Interviewer: The binder covers a surface of LIM domain only protein 3 made of exposed strand edges, hydrophobic patches and neighbouring loops and helices.

The target sequence is SPDFIQLGSSHAALVQPDTKPKGCAGCNRKIKDRYLLKALDKYWHEDCLKCACCDCRLGEVGSTLYTKANLILCRRDYLRLFGVTGNCAACSKLIPAFEMVMRAKDNVYHLDCFACQLCNQRFCVGDKFFLKNNMILCQTDYEEGLMKEGYAPQVR

The starting minibinder, 84 residues long, is MKRLHVRVLLAILFYTEDENGEFTPDQQDFTLEKDIDVPDDTSEEDFRIIVRARFLNSIERAKDRVRRRYRVKGLGYKFQIIVQ

Predicted starting complex, target first:
Amino acid sequence: SPDFIQLGSSHAALVQPDTKPKGCAGCNRKIKDRYLLKALDKYWHEDCLKCACCDCRLGEVGSTLYTKANLILCRRDYLRLFGVTGNCAACSKLIPAFEMVMRAKDNVYHLDCFACQLCNQRFCVGDKFFLKNNMILCQTDYEEGLMKEGYAPQVR
Amino acid sequence: MKRLHVRVLLAILFYTEDENGEFTPDQQDFTLEKDIDVPDDTSEEDFRIIVRARFLNSIERAKDRVRRRYRVKGLGYKFQIIVQ
Repeated sequence: SPDFIQLGSSHAALVQPDTKPKGCAGCNRKIKDRYLLKALDKYWHEDCLKCACCDCRLGEVGSTLYTKANLILCRRDYLRLFGVTGNCAACSKLIPAFEMVMRAKDNVYHLDCFACQLCNQRFCVGDKFFLKNNMILCQTDYEEGLMKEGYAPQVR
Repeated sequence: MKRLHVRVLLAILFYTEDENGEFTPDQQDFTLEKDIDVPDDTSEEDFRIIVRARFLNSIERAKDRVRRRYRVKGLGYKFQIIVQ
């Protein structure tokens, strides 16, 4: 199931009763405004129901909010944090957006998978790597591959 | 809720292509700091999610700074969280 709520008219611009002011779930202060928002079984100032990443306001009718880890997020930032990045070009497994990745050309890799695909050597700062036939190669294996291609007779 | 001072040690990992078509990996490091509010019973997993969310734009700005300074052909990052 998706972890989102689309706000309707029952959530926004509610008139606060005259008896006891409601507490704001965002700032933990009493709401003294005439109007408030009700969302997630809590009450909010209009400015306090907002995305944790970009601070955009989410309390308008038609807005969609996502929740995770006690965060409230807009759709864009939810997808940046929890969407998918794609499939690792080395191991073919799906990479969640929250994982740290390495990108090269049109490919994405888990950090641990970004290594020479023949010898599994990782690359330190200053090391060179090469791309051949969509494979990541260290300098040694790249040069050895070129020598084998130049050494082997061509099929006619 | 509790208020924590969080330091993120961010490493931007990237490649440059030289005139011979060879790729050279490089790294630039950043220190990012914010005070963040966290629920009292936050799990380790949720804490990492909260930190990633609160530093998301700062991480993106660091990536853009690297892209502007270098001729970048690939870019990734990693980070370490320190609570003080």

How do they meet?

Designer: Binder strands 2 and 3 form backbone hydrogen bonds with target G126, F129 and R103, while binder helix 1 lies across target L71, L81 and F82. All structures and binding outcomes here are computer predictions, not measurements.

Interviewer: Take the starting design as the baseline. What follows from P to Q at position 39 with D to R at position 46?

Designer: Binder loop residue P39 touches target N70, and D46 in helix 1 touches target A69. The pair is predicted to be deleterious. R46 keeps its contact, but Q39 has no steady partner and binder I50 leaves target L71. Proline may help position the loop, though neither edit is isolated.

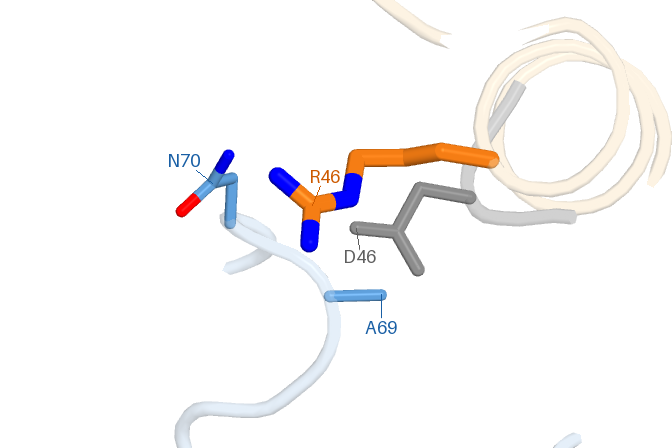
D to R at position 46 near target A69 and N70, with the old side chain gray, the new one orange and target residues blue. Throughout, dashed lines are the polar contacts of just the one model drawn; the text goes by what most predictions agree on, which may be fewer bonds.

Interviewer: What about P to M at position 25, in strand 2?

Designer: P25 touches target D127 and shares a backbone hydrogen bond with G126. This edit is predicted to be beneficial and enters the baseline. M25 reaches target F114, F123 and F129 and adds a backbone bond to D127. Its flexible side chain probably fills the aromatic patch, and unlike proline it has a backbone NH to donate.

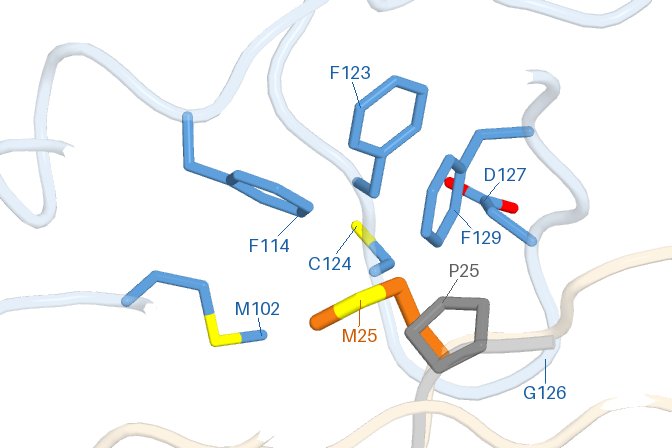
P to M at position 25, with target F114, F123, G126, D127 and F129.

Interviewer: R54 in helix 1 only grazes target A52. How does R to Y at position 54 fare?

Designer: The prediction is neutral, so the baseline stays. Tyrosine merely skims target A52 and L71, apparently too peripheral to matter.

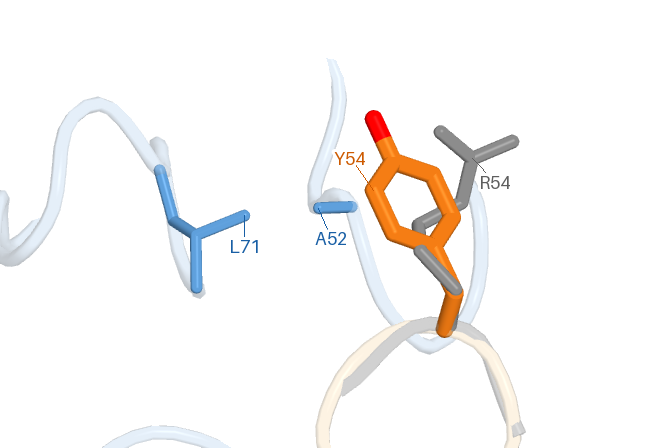
R to Y at position 54, beside target A52 and L71.

Interviewer: And Y to M at position 15 with G to H at position 76?

Designer: Y15 in strand 1 rests against target A104, F114 and F129, while G76 in strand 3 hardly reaches V101 and M102. Together the edits are predicted to be deleterious. M15 keeps its partners and adds target M102, and H76 contacts target M100 through M102 and L111. However, binder L75 loses its backbone bond to target R103, and M25 loses target F123. The added bulk may displace strand 3, but either edit could be responsible.

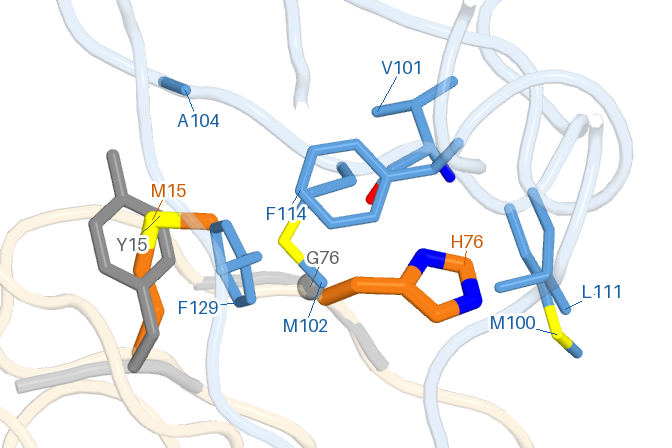
Y to M at position 15 and G to H at position 76, with target M100, V101, M102, L111, F114 and F129.

Interviewer: D26 in strand 2 brushes target V125, and K78 in strand 3 touches target L111. What of D to F at position 26 with K to T at position 78?

Designer: That mutant is predicted to be neutral. T78 adds target M100, but the F26 ring finds no more contact than aspartate, and the bond to target R103 goes. Gains and losses may cancel.

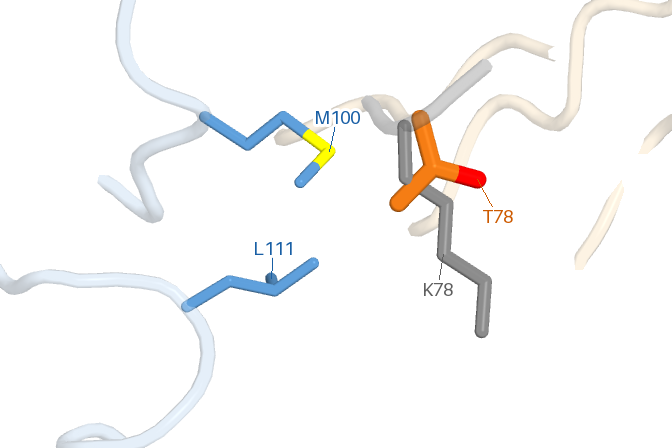
K to T at position 78, near target M100 and L111.

Interviewer: L56 in helix 1 lies against target C53, D77, R80 and L81. What does L to R at position 56 do?

Designer: Its predicted effect is neutral. Arginine trades that packing for a salt bridge to target D77, whose value is probably offset by repulsion from target R76 and R80.

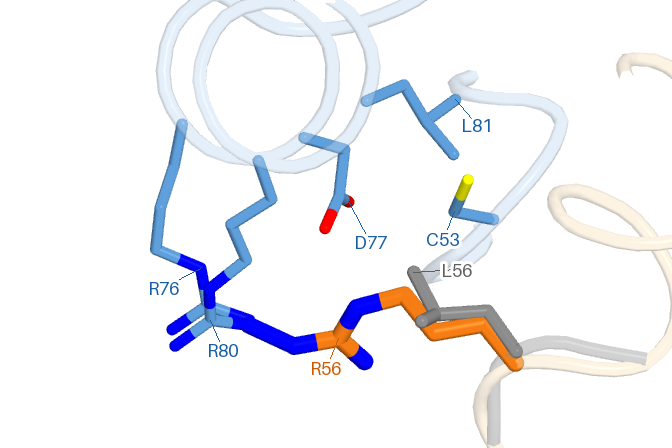
L to R at position 56, with target C53, R76, D77, R80 and L81.

Interviewer: On the same helix, A53 scarcely meets target C53, L71 and L81. How about A to V at position 53?

Designer: It is predicted to be neutral. Valine settles against all three, plus target A52 and L73, yet contacts with target N70 and R103 disappear. A closer local fit seems to cost contact elsewhere.

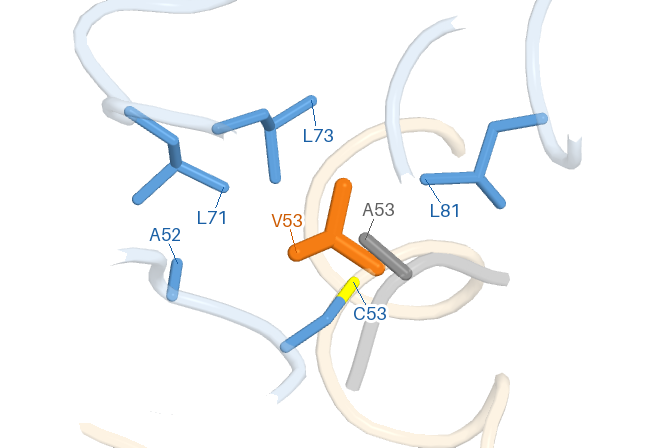
A to V at position 53, among target A52, C53, L71, L73 and L81.

Interviewer: What happens with F to V at position 23 and L to N at position 56?

Designer: F23 in strand 2 covers target F129, F130 and L131, and L56 touches target C53, D77, R80 and L81. The combination is predicted to be strongly deleterious. V23 keeps only F129, backbone bond included, while N56 touches C53 and hydrogen-bonds to R80. The bond to target R103 also goes. Shrinking two hydrophobic contacts at once is a likely cause.

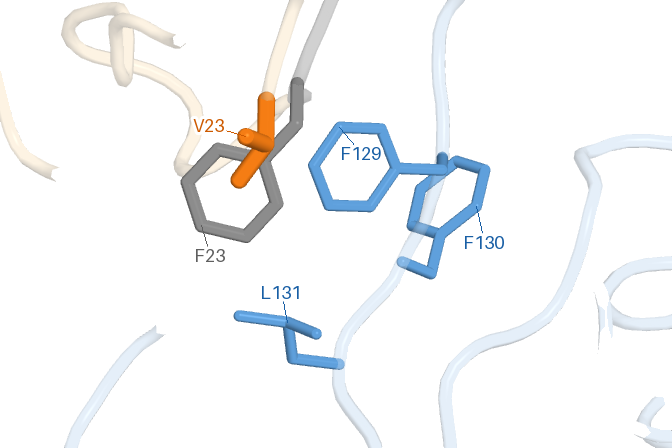
F to V at position 23, with target F129, F130 and L131.

Interviewer: E22 in strand 2 forms a salt bridge with target K128 and touches F130. What about E to M at position 22?

Designer: Methionine is predicted to be beneficial, and joins M25 in the baseline. It contacts target K128, F129, F130, Q139 and Y142. Broad nonpolar contact plausibly outweighs a salt bridge that must compete with water.

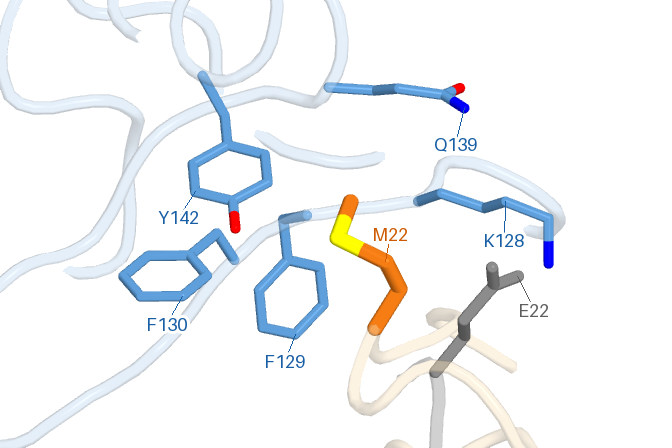
E to M at position 22, with target K128, F129, F130, Q139 and Y142.

Interviewer: And Y to F at position 15 with A to E at position 53?

Designer: Y15 now touches target M102, F114, F129 and L131, while A53 still only skims target C53, L71 and L81. This pair is predicted to be beneficial, and both are carried forward. F15 keeps the same partners, and E53 meets C53 and L81 and forms a salt bridge with target R80. Removing a hydroxyl from a greasy patch could help, as could the charge pair, but their shares are unknown.

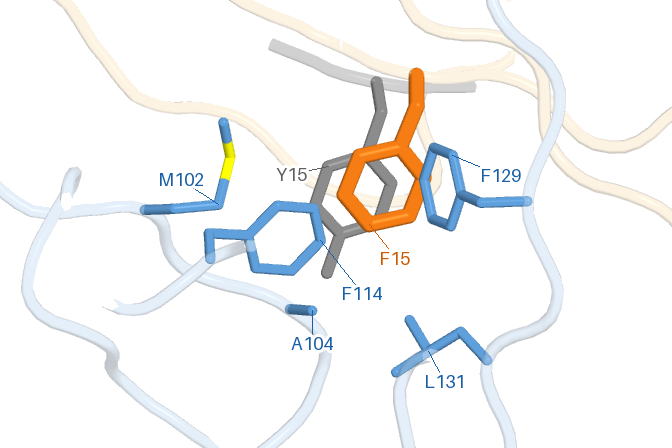
Y to F at position 15, with target M102, A104, F114, F129 and L131.

Interviewer: In this baseline F23 touches target F129 and L131. What of F to Y at position 23?

Designer: Neutral is the prediction. The contacts and the backbone bond to F129 persist, suggesting that either ring serves.

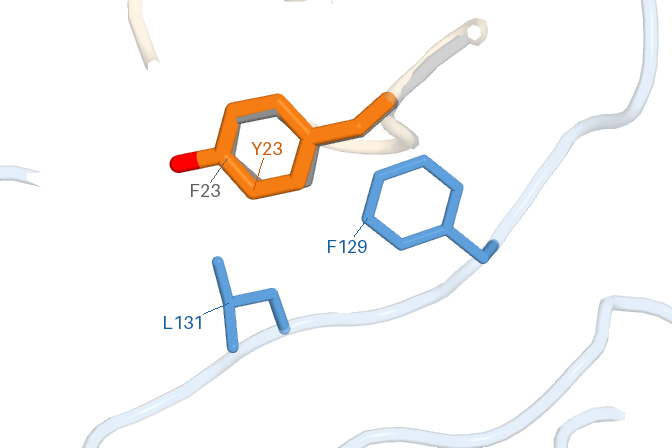
F to Y at position 23, beside target F129 and L131.

Interviewer: L75 in strand 3 bonds through its backbone to target R103. How does L to M at position 75 fare?

Designer: The swap is predicted to be neutral. M75 makes the same bond, as expected for a contact that uses no side chain atoms.

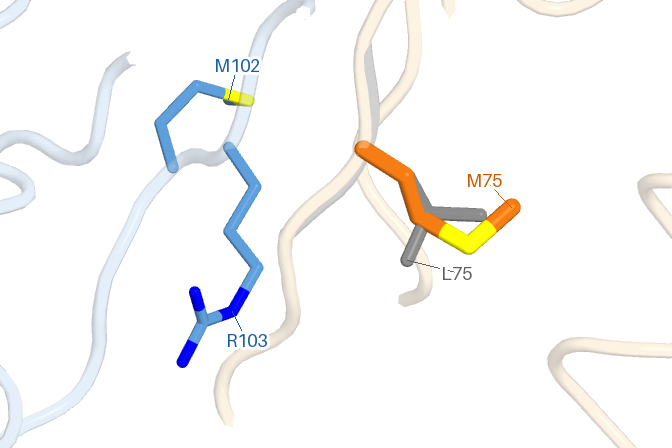
L to M at position 75, near target M102 and R103.

Interviewer: What about E to W at position 53 with L to K at position 75?

Designer: E53 pairs with target R80 and touches C53 and L81, while L75 bonds to target R103. This mutant is predicted to be deleterious. K75 preserves the bond. W53 adds target A52 and L71 but gives up the salt bridge, and binder P39 leaves target N70 and L71. Lost charge pairing or crowding may explain it, though lysine could contribute.

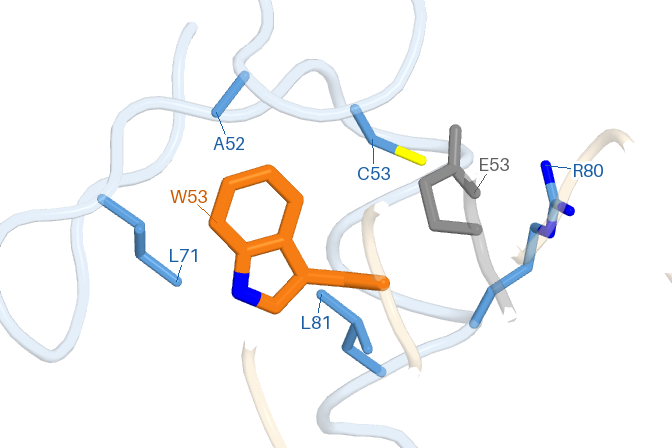
E to W at position 53, with target A52, C53, L71, R80 and L81.

Interviewer: R52 in helix 1 hydrogen-bonds to the backbone of target A97 and touches M100. What does R to Y at position 52 do?

Designer: Tyrosine there is predicted to be deleterious. It contacts target L81 instead, and binder P39 and D40 lose their respective links to target L71 and N70. Arginine's reach and hydrogen bond probably help seat the helix.

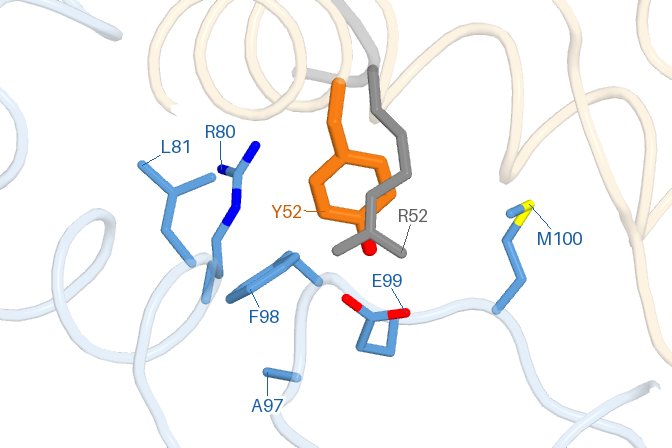
R to Y at position 52, with target L81, A97, F98 and M100.

Interviewer: In strand 3, K73 grazes target A104 and K105, and L75 bonds to target R103. What of K to G at position 73 with L to P at position 75?

Designer: They are predicted to be strongly deleterious. G73 only brushes R103, and P75 has no lasting contact. Proline lacks a backbone NH and suits strands poorly, so it likely breaks the pairing, while glycine may loosen it further.

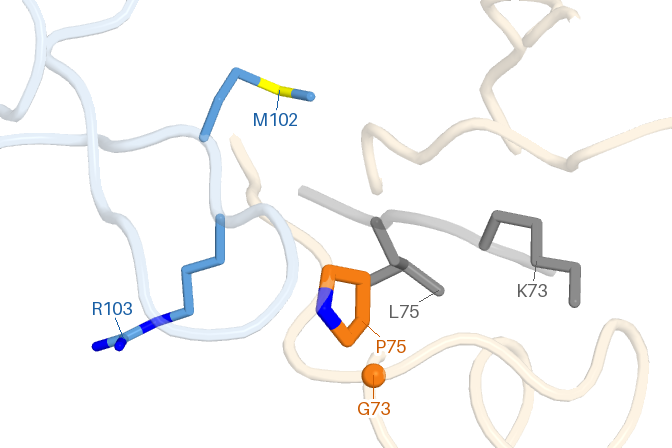
L to P at position 75 and K to G at position 73, near target M102 and R103.

Interviewer: And P to Q at position 39 with K to D at position 73?

Designer: P39 rests on target N70 and L71, and K73 is at the fringe of target A104 and K105. The predicted effect is deleterious. D73 stays marginal, Q39 disengages, and binder D40 loses its bond to N70. Both mutants containing Q39 point to a role for proline, although each carries a second edit.

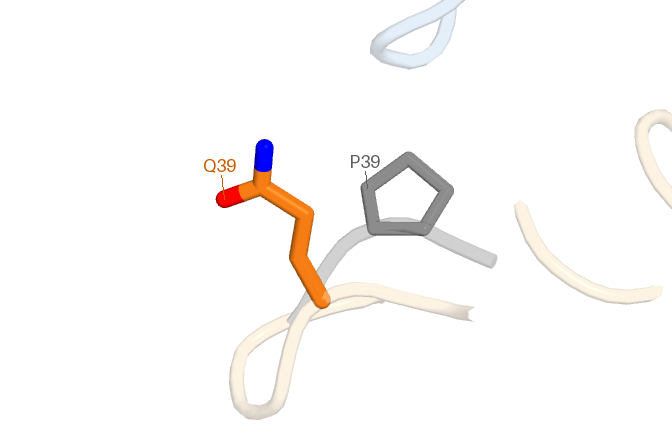
P to Q at position 39, with the old binder laid onto the new pose and no target residue close enough to draw.

Interviewer: How about F to E at position 23 with R to I at position 52?

Designer: F23 touches target F129 and L131, and R52 engages target A97 and M100. Replacing both is predicted to be deleterious. E23 keeps F129 but loses L131, and I52 only skims target L81. Charge beside a hydrophobic patch and the missing arginine bond may both count.

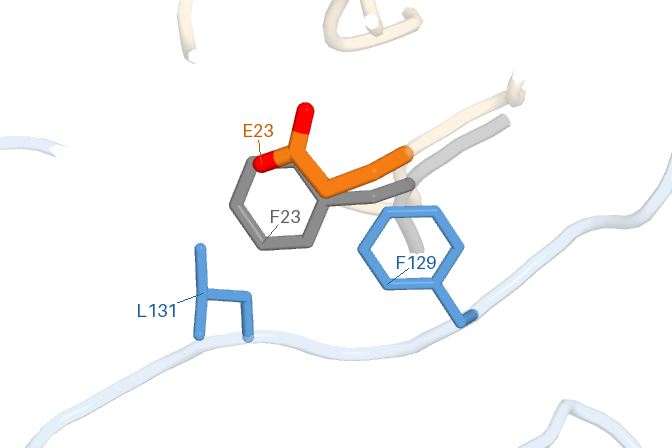
F to E at position 23, beside target F129 and L131.

Interviewer: Q27 in strand 2 just reaches target V125. What follows from Q to I at position 27?

Designer: It is predicted to be neutral. Isoleucine sits more firmly against V125, but binder L13 loses target L111, perhaps cancelling the gain.

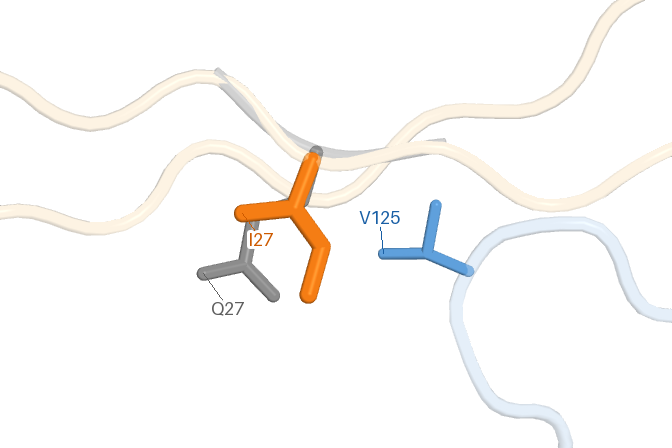
Q to I at position 27, next to target V125.

Interviewer: Which design comes out best?

Designer: The baseline carrying F15, M22, M25 and E53 is predicted to bind far better than the start, with a confidently modelled interface.

Its sequence is MKRLHVRVLLAILFFTEDENGMFTMDQQDFTLEKDIDVPDDTSEEDFRIIVRERFLNSIERAKDRVRRRYRVKGLGYKFQIIVQ

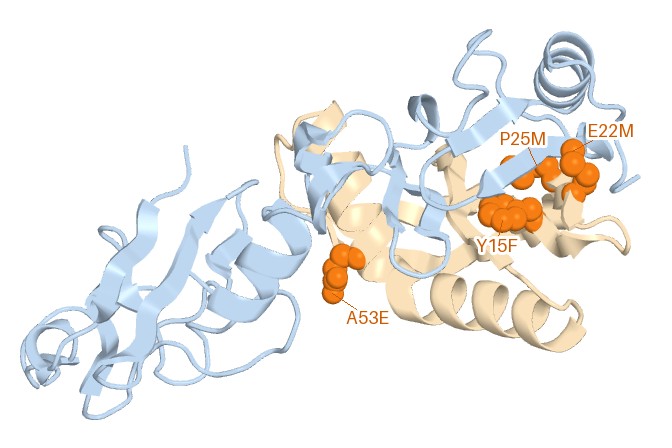
The final complex, with the target pale blue, the binder pale orange and side chains that differ from the start as orange spheres.

Interviewer: So what does this target want from a binder?

Designer: The predictions favor hydrophobic side chains around target F114, F129 and F130: methionine at binder positions 22 and 25, each supported by a single edit, and aromatic rings at 15 and 23. They also favor intact backbone pairing at binder positions 23, 25 and 75, the last accepting leucine or methionine. On the helix they favor R52 reaching target A97, and E53 facing target R80, though E53's benefit appears only alongside F15. Proline seems worth keeping at loop position 39.

Judging partly from paired edits, avoid proline at 75, small or charged residues at 23 and tryptophan at 53. Extra contacts alone bring little predicted benefit when existing anchors are lost.